Client: The target is a DUF2004 domain-containing protein from Bacillaceae.

Target sequence: MEEFVEWFVHMMKSKFGVEVQPERIGSESTELYHDEIDEALIPPNHLEKLPDPLLFQTLIYIDEEENEWIAGIVINEFSKEWLYIVWLKNGEAVSYSFLD

Starting binder: MPSRYRNRRIIWLRSKDGRGVLVIHYDEERDRVIVLLYDEVTDEVLVKVYEGVESEEEFRRISDRVRRRYRKEFRGYGRIPFSVRLKLRRYLD

Structure prediction before any mutation:
């Protein structure tokens, strides 16, 4: 858990210029089947390269301007490796990354 | 010391027409699954609680049954407004 939070704090600052109070970060684990994925969340051509179901670890932060930031990390169930990251601002995807 | 950061096992799905929100929360500390169905037009929350959920297998069986019932109309994450997320989280405590 600390690994996700430290990474999120770093990325929010480096990627979006947002200073984050770590104790206010929300964390959720979820599982979504491919047919539950809105194309606005993950483009279909990205989704076809990912496992079904997707195992997500999500990190959620509300900044001082009331913007909602979410990092959704798709994790391999067995290896625990990070496969893909989607970033949402106010419910809209603003960044996608595949990882090795 | 235990982790400072509480993690929730929770699934958020929104209906295609934007009217409905479906929440499935596994409250492991209380051995229960809470299912919320919210109608944004009527502002009504239907709550169903499954008690005695002591295993991952039981959770997945309940979750899959609920999701199958609503599968064609609900999709994960995306456009659930923060105000709605706050409102519904109150039913989970």
């Amino acid at each position: 858990m600390e690994e996700f939070v430290e990474w999120f704090v770093h990325m929010m600052k480096s990627k979006f210029g947002v200073e984050v109070q770590p104790e206010r970060i929300g964390s959720e684990s979820t599982e979504l089947y491919h047919d539950e994925i809105d194309e606005a969340l993950i483009p279909p051509n990205h989704l076809e390269k990912l496992p079904d179901p997707l195992l997500f670890q999500t990190l959620i932060y509300i900044d001082e301007e009331e913007n909602e930031w979410i990092a959704g990390i798709v994790i391999n169930e067995f290896s625990k490796e990070w496969l893909y990251i989607v970033w949402l601002k106010n419910g809209e995807a603003v960044s996608y990354s595949f990882l090795d | 010391m235990p982790s400072r950061y509480r993690n929730r096992r929770i699934i958020w799905l929104r209906s295609k027409d934007g009217r409905g929100v479906l929440v499935i929360h596994y409250d492991e500390e209380r051995d229960r699954v809470i299912v919320l169905l919210y109608d944004e037009v009527t502002d009504e929350v239907l709550v169903k609680v499954y008690e005695g959920v002591e295993s991952e297998e039981e959770f997945r069986r309940i979750s899959d049954r609920v999701r199958r019932r609503y599968r064609k109309e609900f999709r994960g994450y995306g456009r659930i407004p923060f105000s709605v997320r706050l409102k519904l989280r109150r039913y989970l405590d």

Consultant: All structures and binding effects here are predicted from computer-generated interfaces rather than measured.

Client: Would the binder bind better or worse after R67K+R79K?

Consultant: Far worse, by prediction. Binder Arg67, in the first helix, hydrogen-bonds to the backbone of target Glu31, rests against Tyr33 and forms a salt bridge with Glu36. Binder Arg79 only grazes the target. Lysine keeps the charge but lacks arginine's flat, branched tip, which may matter at 67. However, the variant has no reliable pose, and the two substitutions cannot be separated.

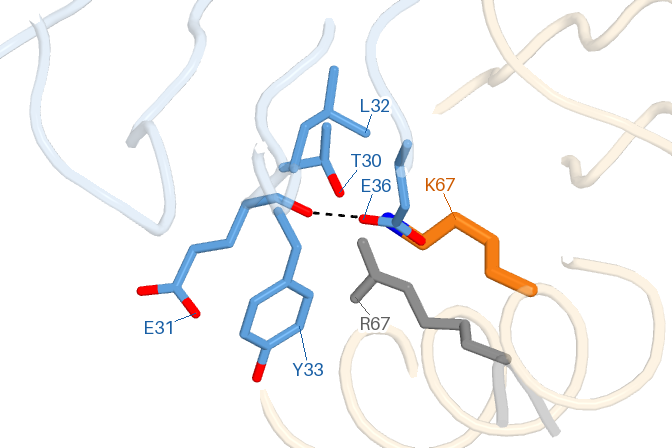
R67K near target Glu31, Tyr33 and Glu36, with the old side chain gray, the new one orange and target residues blue. Dashes in these pictures mark polar contacts in a single prediction; the description keeps to bonds found in a majority of the models.

Client: Could R67Y+I80K weaken the interaction?

Consultant: Yes, it is expected to weaken it greatly. Tyrosine cannot reproduce binder Arg67's salt bridge to target Glu36. The binder's loop residue Ile80 has no stable contact to lose, so suspicion falls on position 67 again, though this complex is also too uncertain to interpret.

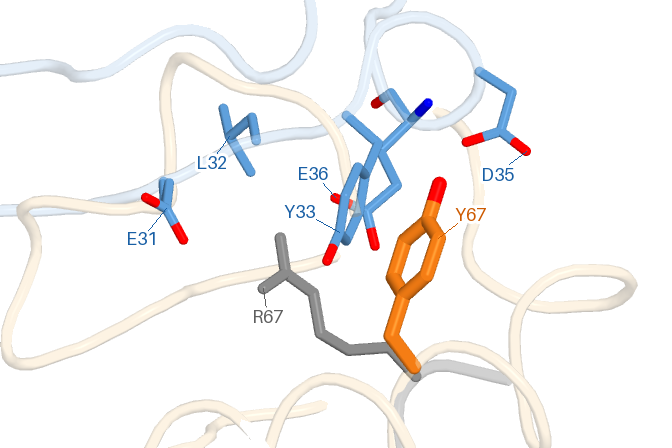
R67Y overlaid on the earlier pose, near target Glu31, Tyr33 and Glu36.

Client: Judge the N7Y+R60K variant: does binding drop?

Consultant: Yes, predicted binding drops steeply. Binder Asn7 nestles against target Met1, Ser27 and Glu28, hydrogen-bonding to Ser27, Ser29, Gln57 and the Glu28 backbone. Binder Arg60 pairs with target Glu31. Tyrosine may crowd that polar niche and lysine may pair less well, but no trustworthy pose emerges to confirm either.

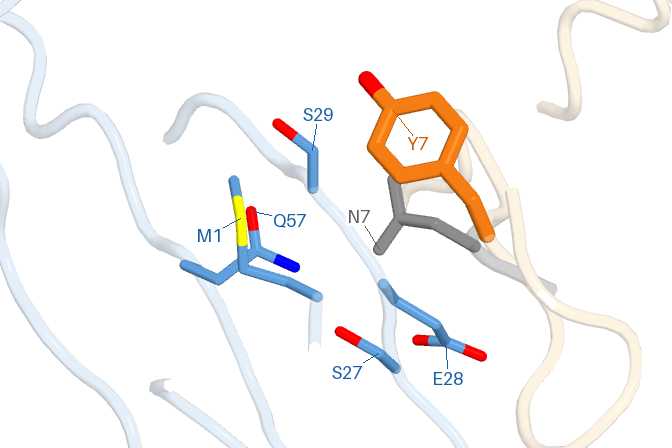
N7Y among target Met1, Ser27, Glu28, Ser29 and Gln57.

Client: Does N7R+F82Y disrupt association with the target?

Consultant: Yes, modelled association suffers, so the starting design remains the incumbent. Binder Arg7 keeps none of asparagine's contacts, and neighbouring Arg8 loses its backbone bond to target Ser27. Binder Tyr82 leans on target Ile62 just as phenylalanine does, making position 7 the likelier cause.

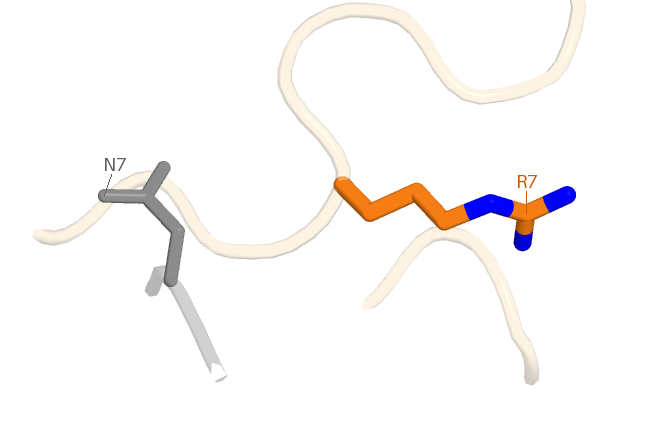
N7R with the old binder overlaid on the new pose and no target residue near enough to draw.

Client: Would binding be better or worse after R8Q+F82E?

Consultant: Better, in the predictions, and this becomes the incumbent. Binder position 8, on the first strand, bonds to target Ser27 and Ser29 through its backbone, which glutamine does too. Binder Glu82 gives up phenylalanine's contact with target Ile62, while binder Arg79 gains a hydrogen bond to the backbone of target Asn90. These changes do not clearly explain the gain.

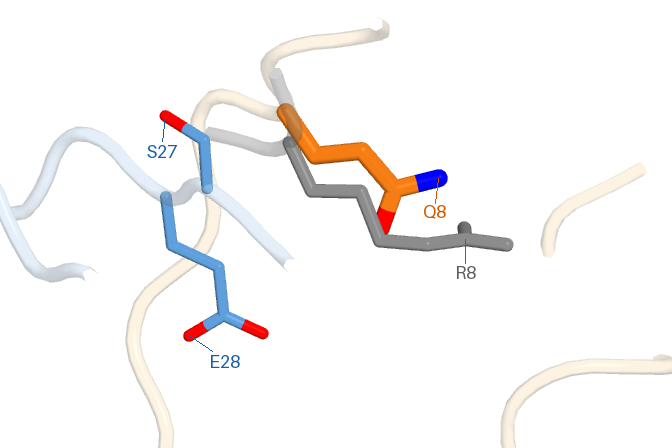
R8Q beside target Ser27 and Glu28.

Client: Could R69E+R89Y weaken the interaction?

Consultant: Unlikely; it is predicted to strengthen it, and both substitutions carry forward. In the binder's second helix, Tyr89 replaces arginine's salt bridge to target Glu28 with a hydrogen bond, so a neutral donor apparently suffices for this carboxylate. Binder position 69 has no lasting contact either way, but could contribute indirectly by easing repulsion within its arginine-rich helix.

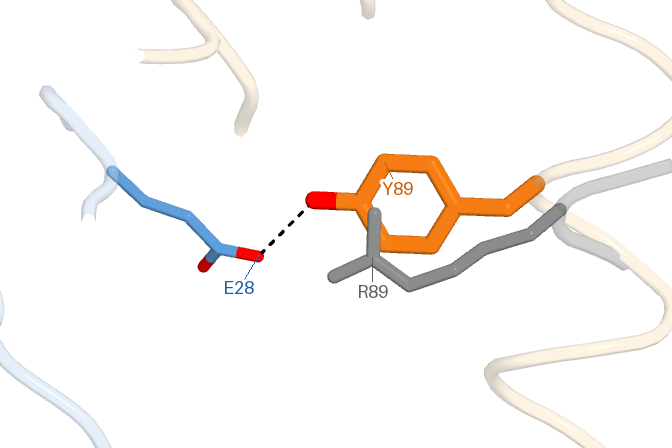
R89Y beside target Glu28.

Client: Judge E54D+F59Y: does binding drop?

Consultant: Yes, computed binding drops. Binder position 54 stays off the interface, and either ring at 59 only brushes target Glu31. Elsewhere, binder Asn7 trades several contacts for a backbone bond with target Ser27, and binder Arg6 reaches the backbone of target Pro22 and Ile25. None of that clearly accounts for the decline.

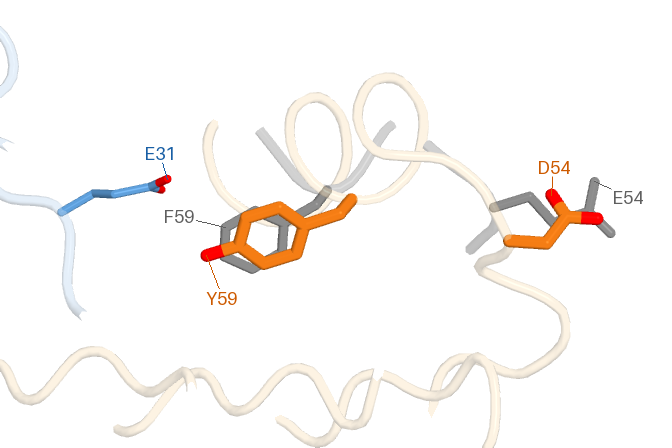
E54D+F59Y with target Glu31.

Client: Does R6N+F74V disrupt association?

Consultant: No, predicted association is about the same, and the incumbent stays. Binder position 6 skims target Ser27 before and after, while Val74 loses only phenylalanine's faint touch on target Glu36. Binder Arg75 shifts from target Glu36 to a salt bridge with Asp38. Both substituted loop positions seem tolerant in this design.

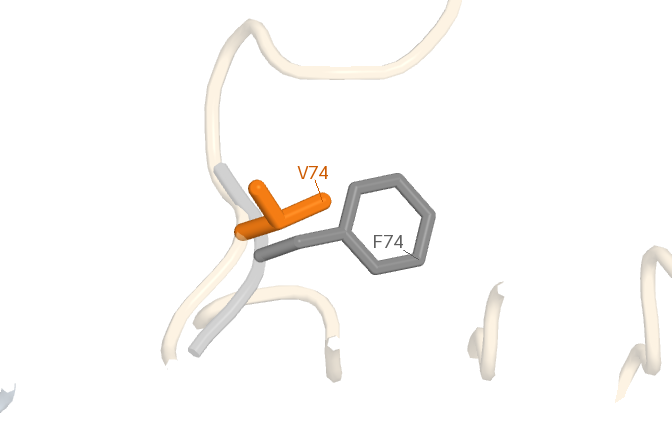
F74V, with no target residue near enough to draw.

Client: Would the binder do better or worse with F59Y+Y91K?

Consultant: Better, as modelled, making this the new incumbent. Binder Tyr59 again only brushes target Glu31, and position 91 has no stable contact with either side chain. The binder's N-terminus changes instead: Asn7 loses some contacts, while Met1 gains a backbone bond with target Arg24 and settles against Gly26 and Ile60. Since F59Y also appears in a losing variant, tyrosine alone cannot take the credit.

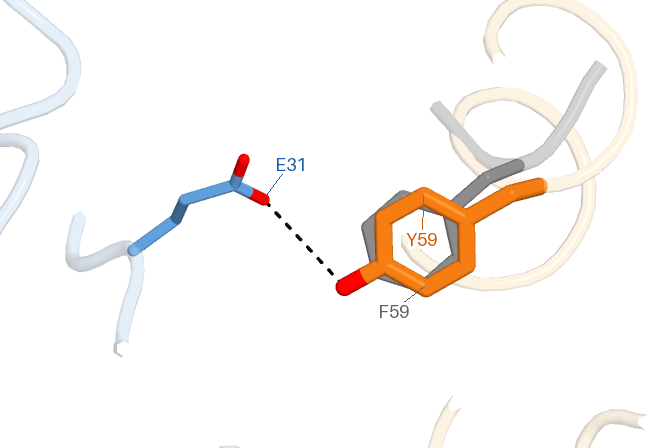
F59Y near target Glu31.

Client: Could R9V+R60P weaken the interaction?

Consultant: Yes, a severe weakening is expected. Binder Arg9 and Arg60 both form salt bridges with target Glu31, and neither replacement can. Proline may also distort the first helix. The binder's N-terminal backbone bonds to target Glu23 and Arg24 disappear as well.

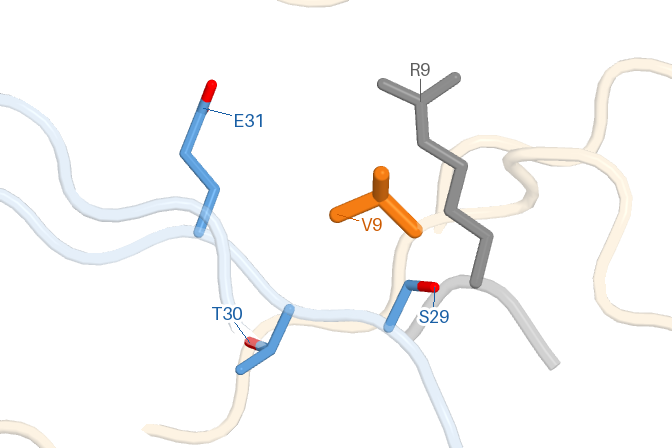
R9V beside target Ser29, Thr30 and Glu31.

Client: Judge R67H+Y89H: does binding drop?

Consultant: Yes, it drops in the predictions. Binder His67 keeps the contacts with target Glu31 and Tyr33, but offers Glu36 a hydrogen bond in place of a salt bridge. Binder His89 hardly reaches target Glu28, and binder Met1 loses its hold. Histidine, shorter and mostly neutral, may be an incomplete substitute at either site.

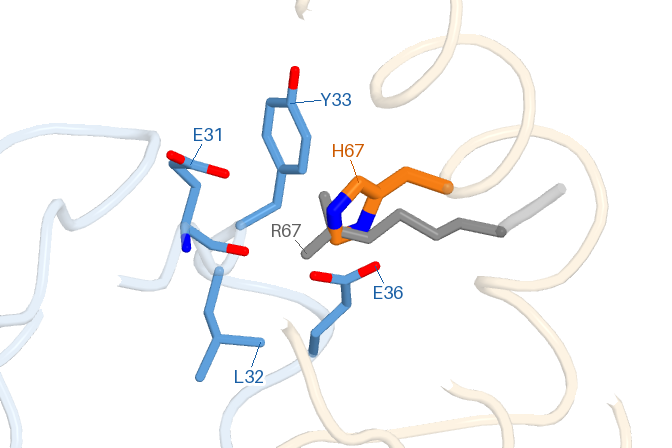
R67H among target Glu31, Leu32, Tyr33 and Glu36.

Client: Does Q8R+E69R disrupt association?

Consultant: Yes, computed association is badly disrupted, although both substitutions restore starting residues. Binder position 8 keeps its backbone bond with target Ser29, and binder position 69 still has no stable contact. Yet binder Arg9 loses its salt bridge to target Glu31, and the binder's N-terminus loosens. Added positive charge may unsettle an already arginine-rich binder.

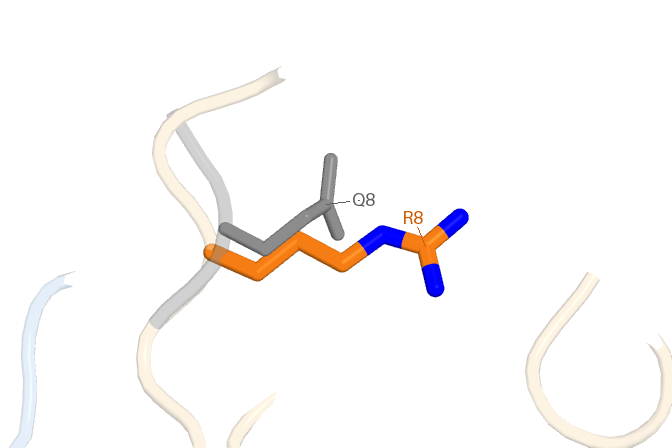
Q8R, with no target residue within drawing range.

Client: Would binding be better or worse after Y59F+E69R?

Consultant: Worse, the predictions suggest. Binder Phe59 loses tyrosine's light touch on target Glu31, and binder Arg69 stays off the interface. Binder Asn7 regains earlier contacts while Met1 releases target Arg24, Gly26 and Ile60. Both variants restoring Arg69 lose, which hints that glutamate helps there, though neither isolates it.

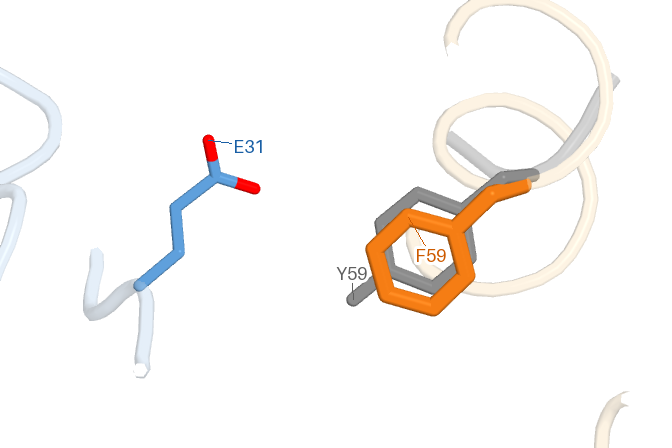
Y59F near target Glu31.

Client: Could D64G+Y77D weaken the interaction?

Consultant: Yes, it is predicted to. In the incumbent, the binder's loop residue Tyr77 lies against target Leu32, Phe56, Thr58, Ile70 and Leu88, hydrogen-bonding to Thr58. Aspartate, presumably ill suited to that largely hydrophobic patch, sits by target Asp38 instead. Binder Gly64 also loses the hydrogen bond to target Tyr33 and may loosen its own helix.

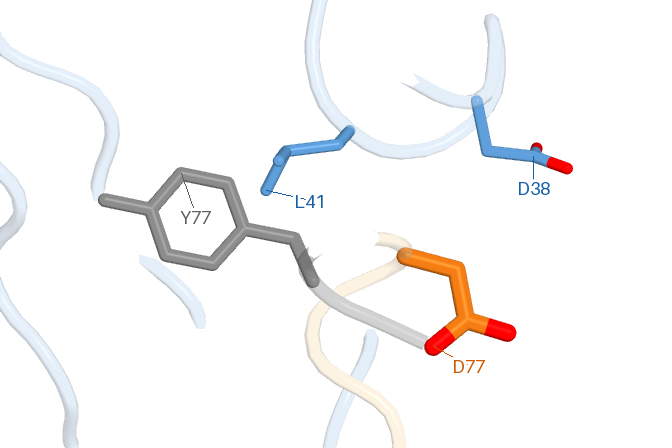
Y77D near target Asp38 and Leu41, with the old binder overlaid on the new pose.

Client: Judge Y77L+I80S: does binding drop?

Consultant: Yes, modelled binding falls sharply, leaving no dependable pose. Leucine is hydrophobic but lacks binder Tyr77's ring and the hydroxyl that can bond to target Thr58. Binder Ile80 bonds to target Glu68 through its backbone, which serine could also do, though isoleucine may help shape the loop. Either substitution could be responsible.

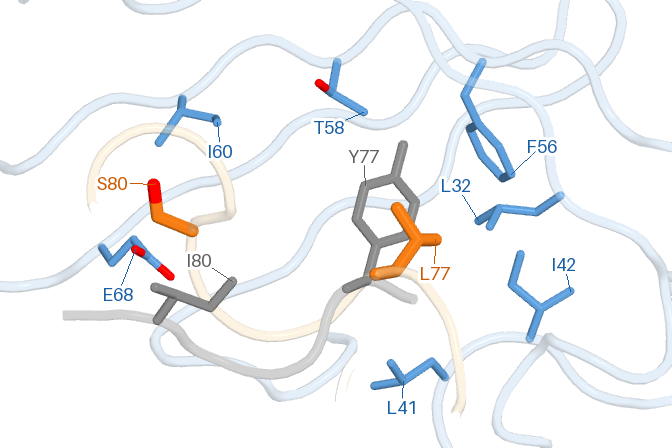
Y77L+I80S near target Leu32, Phe56, Thr58 and Glu68.

Client: Does M1S+E82I disrupt association?

Consultant: No, it is expected to stay similar, so the incumbent stands. Binder Ser1 keeps only a glancing contact with target Arg24, but binder Pro2 moves against target Ile60 and Ile62, perhaps compensating. Binder Glu82 touches target Ile62 in the incumbent, and isoleucine does so too, with no evident advantage.

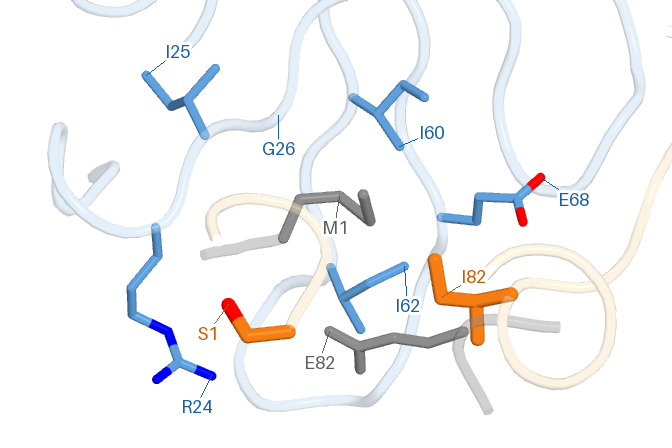
M1S+E82I near target Arg24, Gly26, Ile60 and Ile62.

Client: Which design comes out best overall?

Consultant: The one carrying R8Q+F59Y+R69E+F82E+R89Y+Y91K. It is predicted to bind far better than the start, with a confidently modelled interface.

Its sequence: MPSRYRNQRIIWLRSKDGRGVLVIHYDEERDRVIVLLYDEVTDEVLVKVYEGVESEEEYRRISDRVRREYRKEFRGYGRIPESVRLKLYRKLD

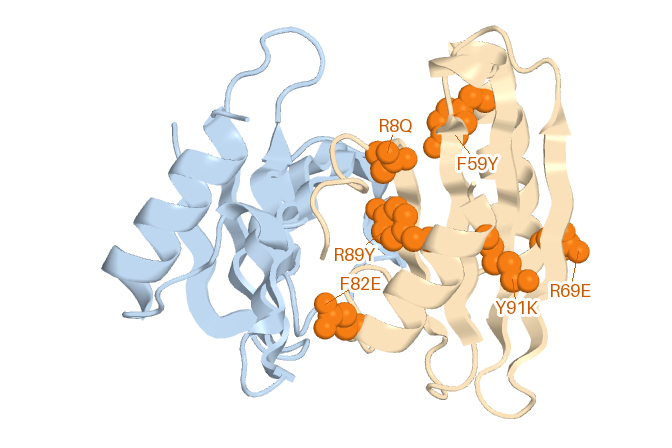
The whole final complex, with the target pale blue, the binder pale orange and side chains that differ from the start as orange spheres.

Client: What does this target want from a binder?

Consultant: The predictions favor backbone pairing between the binder's N-terminal segment and target Glu23, Arg24, Ser27 and Ser29. Around it, they favor binder arginines at 9 and 60 for target Glu31, and at 67 for target Tyr33 and Glu36. Binder Tyr77 suits the hydrophobic patch around target Phe56 and Thr58, and binder Tyr89 supplies a long hydrogen-bond donor for target Glu28. Binder Asp64 bonds to target Tyr33. Binder Trp12 and Arg85 engage target Glu28 and Glu68 respectively, though no variant tests them.

Because the substitutions come in pairs, these preferences are inferences. The predictions argue against shortening Arg67 or Tyr77, putting bulky residues at 7, and placing proline or glycine in the first helix. Although the target is acidic, they also disfavor restoring arginine at binder positions 8 and 69: positive charge seems most useful where it meets a target carboxylate directly.